Mutations in a nanobody against a succinylglutamate desuccinylase/aspartoacylase family protein

The target was a succinylglutamate desuccinylase/aspartoacylase family protein from Enterobacterales.

Target sequence: MRNLFAPSLINTASQPADPSLQVFIPAGGNLLSPGDGWFEPVVEIGDEVQAGDLAGWLHRLSEPEAIPQAIHFKVKGRVYSQRTFGATSQGNSLAVLVQNLSNKERS

Starting nanobody, numbered sequentially rather than by an antibody scheme: QLQLVESGGGLVQAGGSLRLSCTASGSPTLMGWFRQGPGKEREFVASIPWGGGGPYYVDSVKGRFTISRDNAKNTLYLQMNSLKSEDTAVYYCAAATNTHSHRYDHWGKGTRVTVSS

Computed backbone of the complex, before any changes:
Amino acid sequence: MRNLFAPSLINTASQPADPSLQVFIPAGGNLLSPGDGWFEPVVEIGDEVQAGDLAGWLHRLSEPEAIPQAIHFKVKGRVYSQRTFGATSQGNSLAVLVQNLSNKERS
Amino acid sequence: QLQLVESGGGLVQAGGSLRLSCTASGSPTLMGWFRQGPGKEREFVASIPWGGGGPYYVDSVKGRFTISRDNAKNTLYLQMNSLKSEDTAVYYCAAATNTHSHRYDHWGKGTRVTVSS
Repeated sequence: MRNLFAPSLINTASQPADPSLQVFIPAGGNLLSPGDGWFEPVVEIGDEVQAGDLAGWLHRLSEPEAIPQAIHFKVKGRVYSQRTFGATSQGNSLAVLVQNLSNKERS
Repeated sequence: QLQLVESGGGLVQAGGSLRLSCTASGSPTLMGWFRQGPGKEREFVASIPWGGGGPYYVDSVKGRFTISRDNAKNTLYLQMNSLKSEDTAVYYCAAATNTHSHRYDHWGKGTRVTVSS
């Protein structure tokens, strides 16, 4: 799994930037928690995902049955950062996706 | 290996209703419905965790479609009400069986829904 150029919430890249990679955050690429709870991620940084793929489980403390809510990616992309297993609040970022526009389109 | 068999597709007039079923031969952790309309890419419709819990819907179907499950029959349902012509698509049942994976890893062959005006 390779770290990318942009900063991440959980990933600290110590390697020199790779100038051959240009990435951007697509619309919908910042996946936000719909509520308060405990987030259990099922992805790792560097994973390629499609719209509708599972990002993880939100365990709602206020949910009477204590059954987690599936959280889905809204767009395709590569996981650039993701929240670790733990507490989250409504509106917190759970994952950030990036997309390549190839070096050929930019260079 | 998990197998998924859809049924219940057909021709229906706009404003009408249709119920899709998908029988699974194993124990998924998450099941859902996807659809592919004419000339469109496949898109997510709805999902529901198999162990219980609430469903999730794409915005365009909220309030009109209801996903549900019968764990005793290993069957997933999609109740589609207030159907519109844009709901015309092949509907696919999908399942995720690996709790450490983000992908739906099993797919049915699809059932066609046509909504006529």

All structures and effects described here were predicted by a structural model and, though plausible, have not been checked by experiment.

1. Y56H exchanged a tyrosine just past the nanobody's CDR2 for a smaller, more polar ring. The starting design, which served as the reference, could not be placed reliably on the target, so Y56 had no assignable partners. The mutation was predicted to be harmful and was dropped. The mutant's placement was also uncertain, leaving no structural explanation.

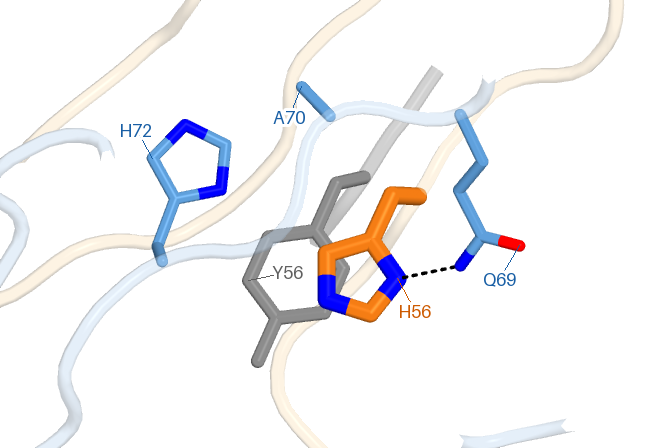
Y56H with target Q69, A70 and H72, showing the old side chain in gray, the new one in orange and target residues in blue. Here and below, any dashes link polar atoms that lie close in one sampled model; the text goes by what most predictions agree on, which may be fewer bonds.

2. S47T added a methyl group to a framework serine just before CDR2, whose contacts in the reference were likewise unknown. This change was expected to reduce affinity, and serine stayed. Threonine keeps the hydroxyl but branches close to the backbone; without a dependable complex, there was no telling whether that bulk was responsible.

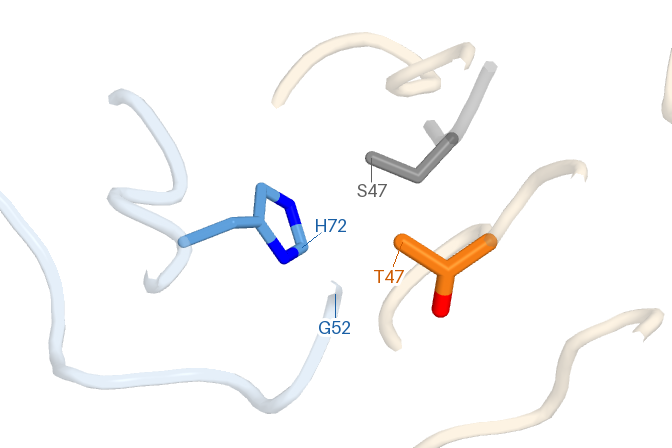
S47T, shown with target G52 and H72.

3. S47L gave the same serine, again without defined partners, a larger and purely hydrophobic replacement. It was predicted to be harmful and was set aside. No trustworthy binding mode emerged, although the two results together suggested that this position preferred a small side chain.

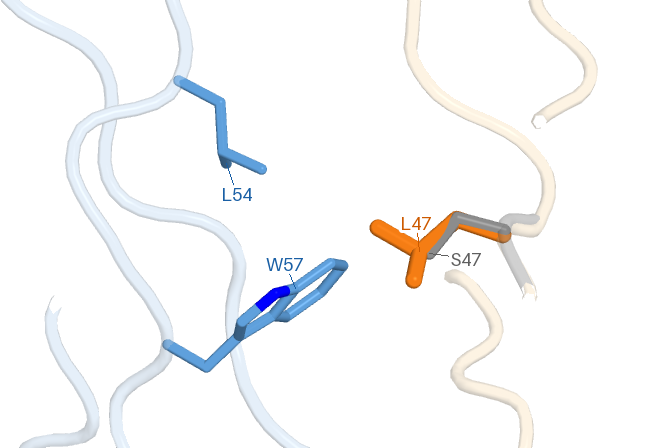
S47L with target L54 and W57, the old binder superimposed on the new pose.

4. S101L put leucine in place of a CDR3 serine whose target neighbors could not be established. Reduced affinity was expected, so the starting design remained the reference. The mutant did not dock convincingly, and no contact could be blamed for the loss.

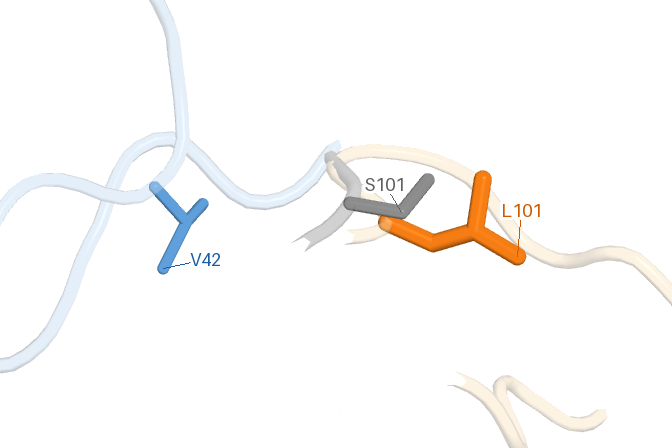
S101L, shown with target V42.

5. T99R replaced a short polar residue in CDR3, with no assignable contacts, by a long, positively charged one. The mutation was predicted to be helpful, and this mutant became the reference. The nanobody now had a well-defined position, in which R99 formed a salt bridge with target E40, lay against target W57 and made a backbone hydrogen bond to that tryptophan. Arginine probably suited these strand residues because its charged tip could reach the carboxylate while its long side chain covered the indole.

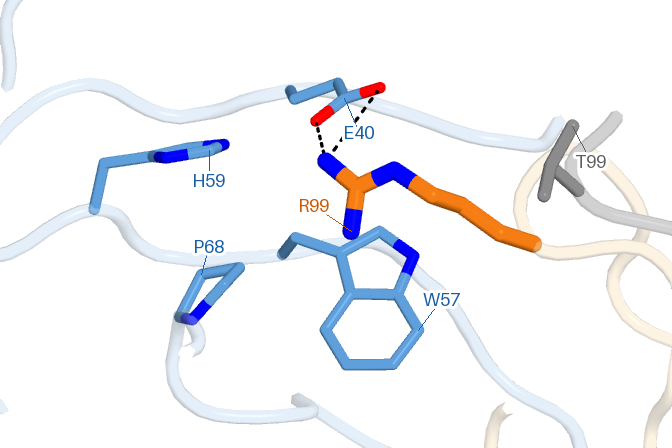
T99R, shown with target E40, W57, H59 and P68.

6. H100R changed the next CDR3 residue, a histidine that only grazed target E40 and V42. It was predicted to be harmless but brought no advantage, and was not kept. R100 just brushed target V42, while elsewhere nanobody E41 gained a salt bridge with target K76. Position 100 seemed too peripheral to matter much, and the new ion pair gave no evident net benefit.

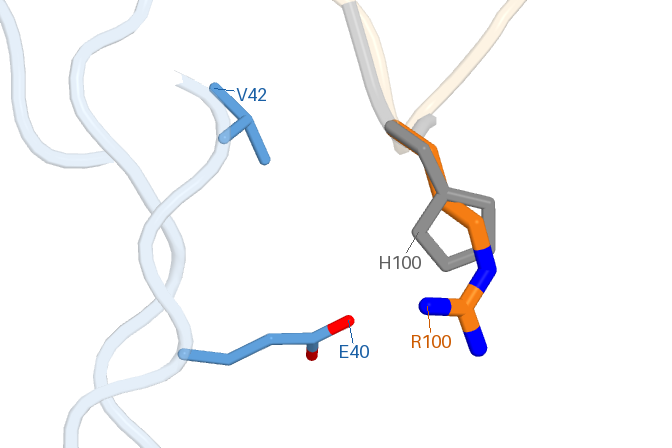
H100R, shown with target E40 and V42.

7. H102N altered a CDR3 histidine that nestled among target V43, D47, V49, D53 and L54, with a main-chain hydrogen bond to the backbone of L54. Asparagine was expected to reduce affinity, and the reference stood. The mutant could no longer be positioned with confidence. An amide can mimic some of histidine's hydrogen bonding, but it probably could not fill this site as the ring had.

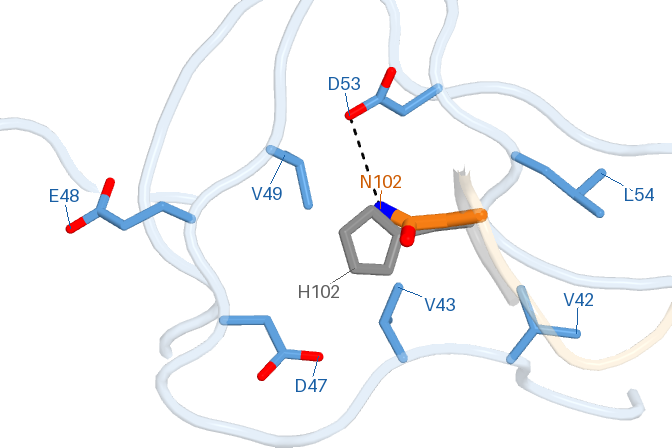
H102N, shown with target V42, V43, D47, E48, V49, D53 and L54.

8. Y104R substituted arginine for a CDR3 tyrosine in marginal contact with target G52 and H72. The change was predicted to be very harmful and was discarded. Again the defined binding mode disappeared. Light as the tyrosine's contacts were, a flexible, charged side chain was apparently a poor substitute for an aromatic ring here.

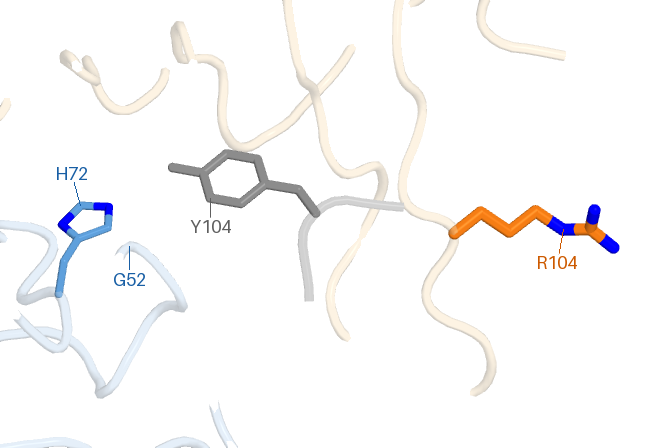
Y104R with target G52 and H72, the mutant superimposed on the earlier design's pose.

9. Y104W replaced the same tyrosine, at the fringe of target G52 and H72, with a larger aromatic residue. This mutant was expected to enhance affinity greatly and became the reference, carrying T99R/Y104W. W104 hydrogen-bonded to the backbone of G52, in a target loop, and rested against H72, on a target strand. The indole likely served both purposes, offering an NH to a backbone carbonyl and a broad surface to the histidine.

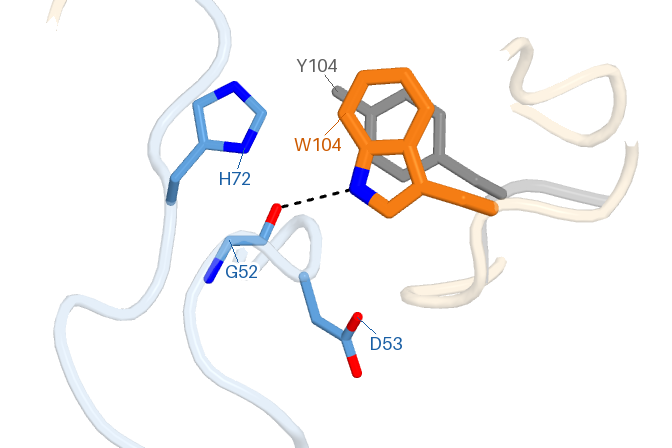
Y104W, shown with target G52, D53 and H72.

10. Y56F removed the hydroxyl from nanobody Y56, which in this reference lay against target H72. Predicted affinity was essentially unchanged, and tyrosine was retained. F56 kept the contact with target H72, suggesting that the ring did the work and the hydroxyl was dispensable.

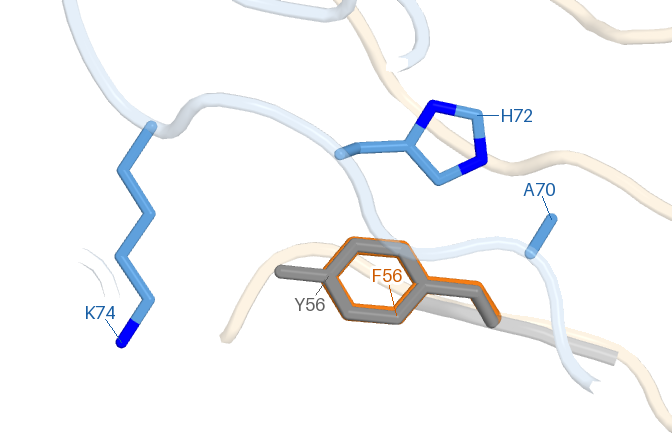
Y56F, shown with target A70, H72 and K74.

11. G54P introduced proline into the glycine-rich CDR2, at a residue with no consistent target contact. The substitution was predicted to be harmless, though no improvement, so glycine stayed. P54 did reach target Q69. Either that contact was worth little or the constraint on the loop offset it.

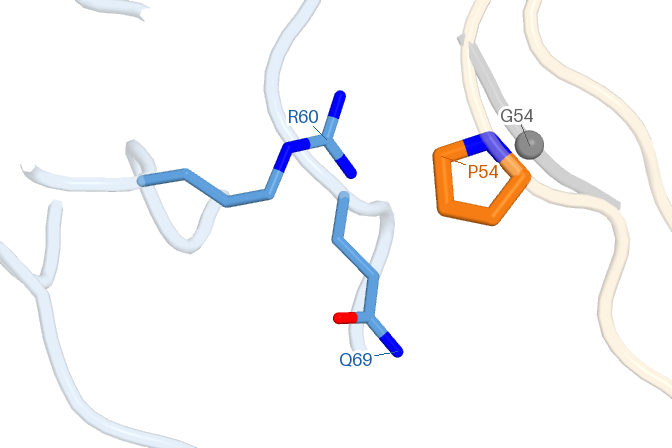
G54P, shown with target R60 and Q69.

12. T29V/A96I/H100R combined a mutation in CDR1 with two in CDR3. In the reference, T29 leaned on target W57, A96 had no persistent partner, and H100 skimmed target E40 and V42. Together the mutations were predicted to be helpful, and all three passed into the new reference. V29 stayed on target W57, now joined by nanobody L30; I96 reached target L54; and R100 only grazed target V42. Better hydrophobic coverage of target L54 and W57 was the likely reason. H100R alone had been neutral earlier, which pointed toward the other two mutations, but neither was tested separately.

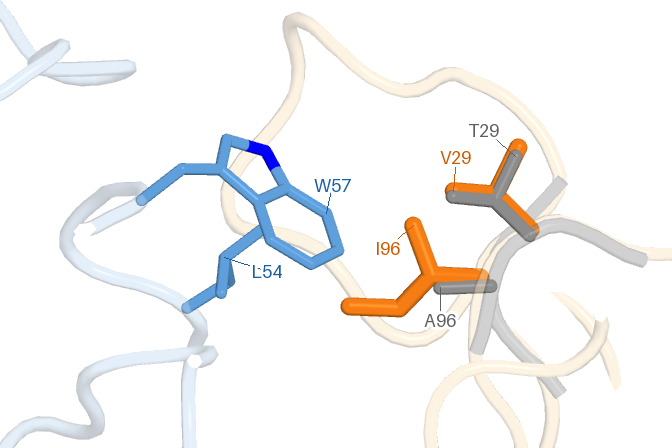
T29V/A96I, shown with target L54 and W57.

13. H102N was made in this new background, where the histidine contacted target V43, D47, V49, D53 and L54 and hydrogen-bonded to the backbones of target E48 and L54. It was expected to reduce affinity sharply, and histidine was kept. N102 retained only the packing against target V43, with the hydrogen bonds gone. The imidazole therefore appeared to anchor this stretch of CDR3, filling the site and holding the main chain where it could pair with the target's.

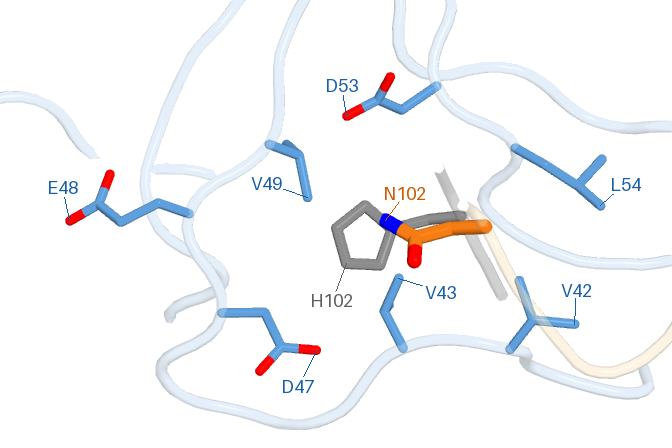
H102N in the later background, shown with target V42, V43, D47, E48, V49, D53 and L54.

14. R100K swapped one basic residue for another at a position that made only glancing contact with target V42. Lysine was predicted to be harmless, with nothing gained, and the reference was unchanged. K100 touched target V42 just as lightly, so the shape of the charged group seemed unimportant.

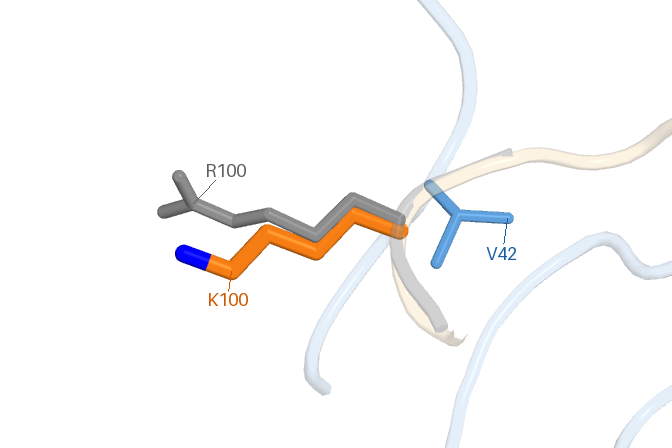
R100K, shown with target V42.

15. S47Q/H102Y/W104N changed one framework residue and two in CDR3. S47 had hydrogen-bonded to target H72; H102 had occupied the site lined by target V43, D47, E48, V49, D53 and L54; and W104 had engaged target G52 and H72. The combination was predicted to be very harmful and was rejected. Q47 now touched target A70 and hydrogen-bonded to its backbone. Y102 kept target V43, D47 and V49 and the main-chain bond to L54, but lost the bond to E48 and the packing against D53 and L54. N104 scarcely reached target G52 and D53. The whole nanobody shifted: its F34 met target G52 and H72, its Y56 moved from target H72 to Q69, and its V29 and F44 left target W57 and G52, respectively. Losing the indole and disturbing the histidine site were both plausible causes, but the blame could not be apportioned among the three mutations.

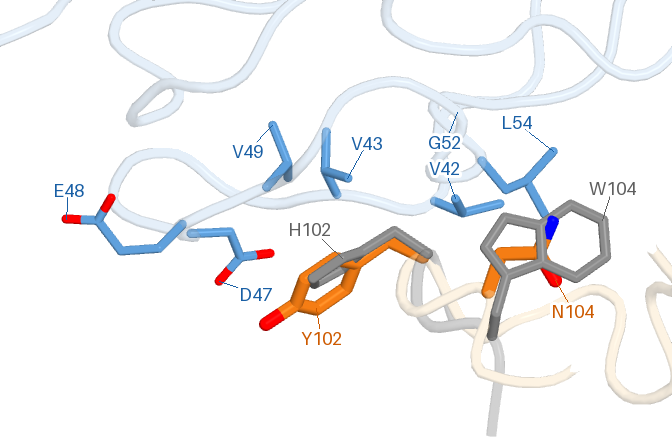
H102Y/W104N, shown with target V42, V43, D47, E48, V49, G52 and L54.

16. R100T put a short, uncharged residue in place of the arginine that skirted target V42. No real change in affinity was expected, and arginine remained. T100 made the same faint contact, implying that neither length nor positive charge was needed here.

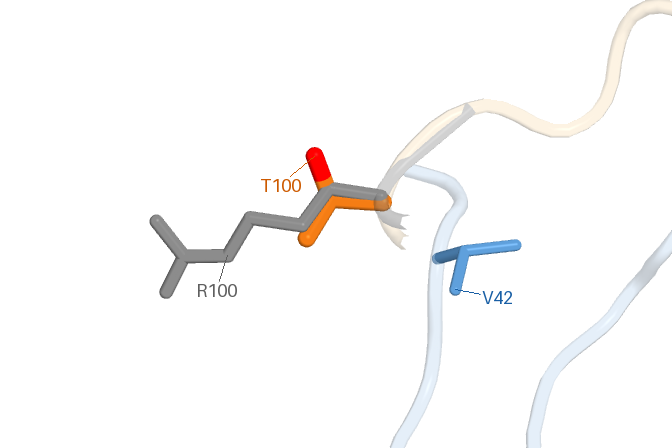
R100T, shown with target V42.

17. R100F exchanged that arginine, with its light touch on target V42, for a hydrophobic ring. The mutation was predicted to be harmless and did not displace the reference. F100 merely brushed target E40 and V42, as histidine once had, consistent with a position on the rim of the interface.

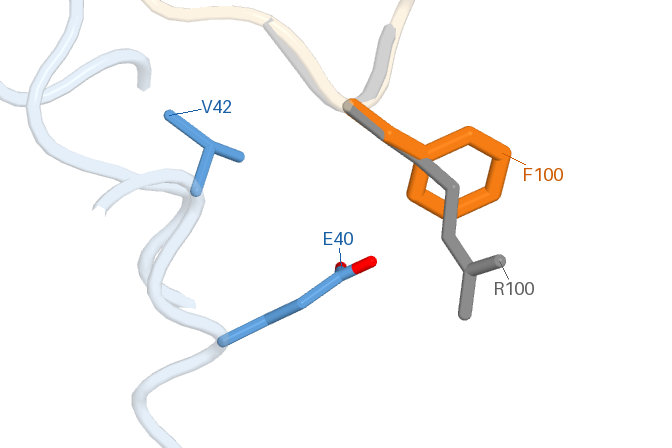
R100F, shown with target E40 and V42.

The best design overall was mutant 12, which carried T29V/A96I/T99R/H100R/Y104W relative to the start. It was predicted to be far better than the starting nanobody, and its interface was modelled with confidence.

Final sequence: QLQLVESGGGLVQAGGSLRLSCTASGSPVLMGWFRQGPGKEREFVASIPWGGGGPYYVDSVKGRFTISRDNAKNTLYLQMNSLKSEDTAVYYCAAITNRRSHRWDHWGKGTRVTVSS

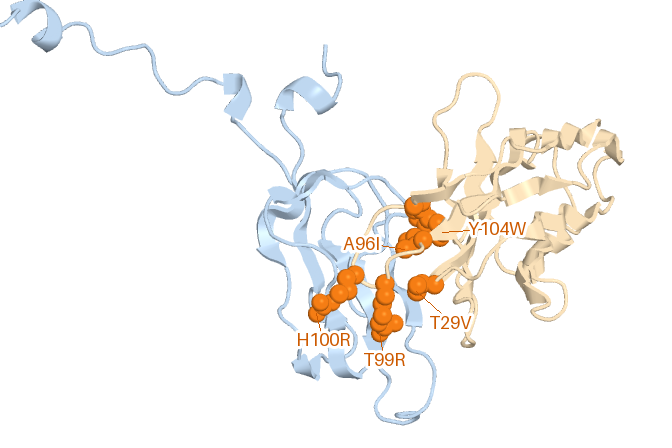
The whole final complex, with the target in pale blue, the nanobody in pale orange and the side chains that differ from the start as orange spheres.

Against this target, the predictions favored a binder anchored by three CDR3 residues: arginine at 99 to pair with target E40 and cover W57, histidine at 102 to fit among target V43, D47, V49, D53 and L54, and tryptophan at 104 to bridge the target's G52 backbone and H72. Around these, they favored aliphatic side chains at binder positions 29 and 96, taken together, against target W57 and L54. Target H72 was further held by a small serine at binder position 47 and a ring at 56, where tyrosine and phenylalanine served equally. Binder L30, F44 and P49 added packing but were never varied.

Binder position 100 accepted every residue tried, and proline at 54 made no appreciable difference. The predictions argued against asparagine at 102, arginine at 104 and the combined S47Q/H102Y/W104N change. They also disfavored threonine or leucine at 47, histidine at 56 and leucine at 101, though only in a background with no reliable binding mode.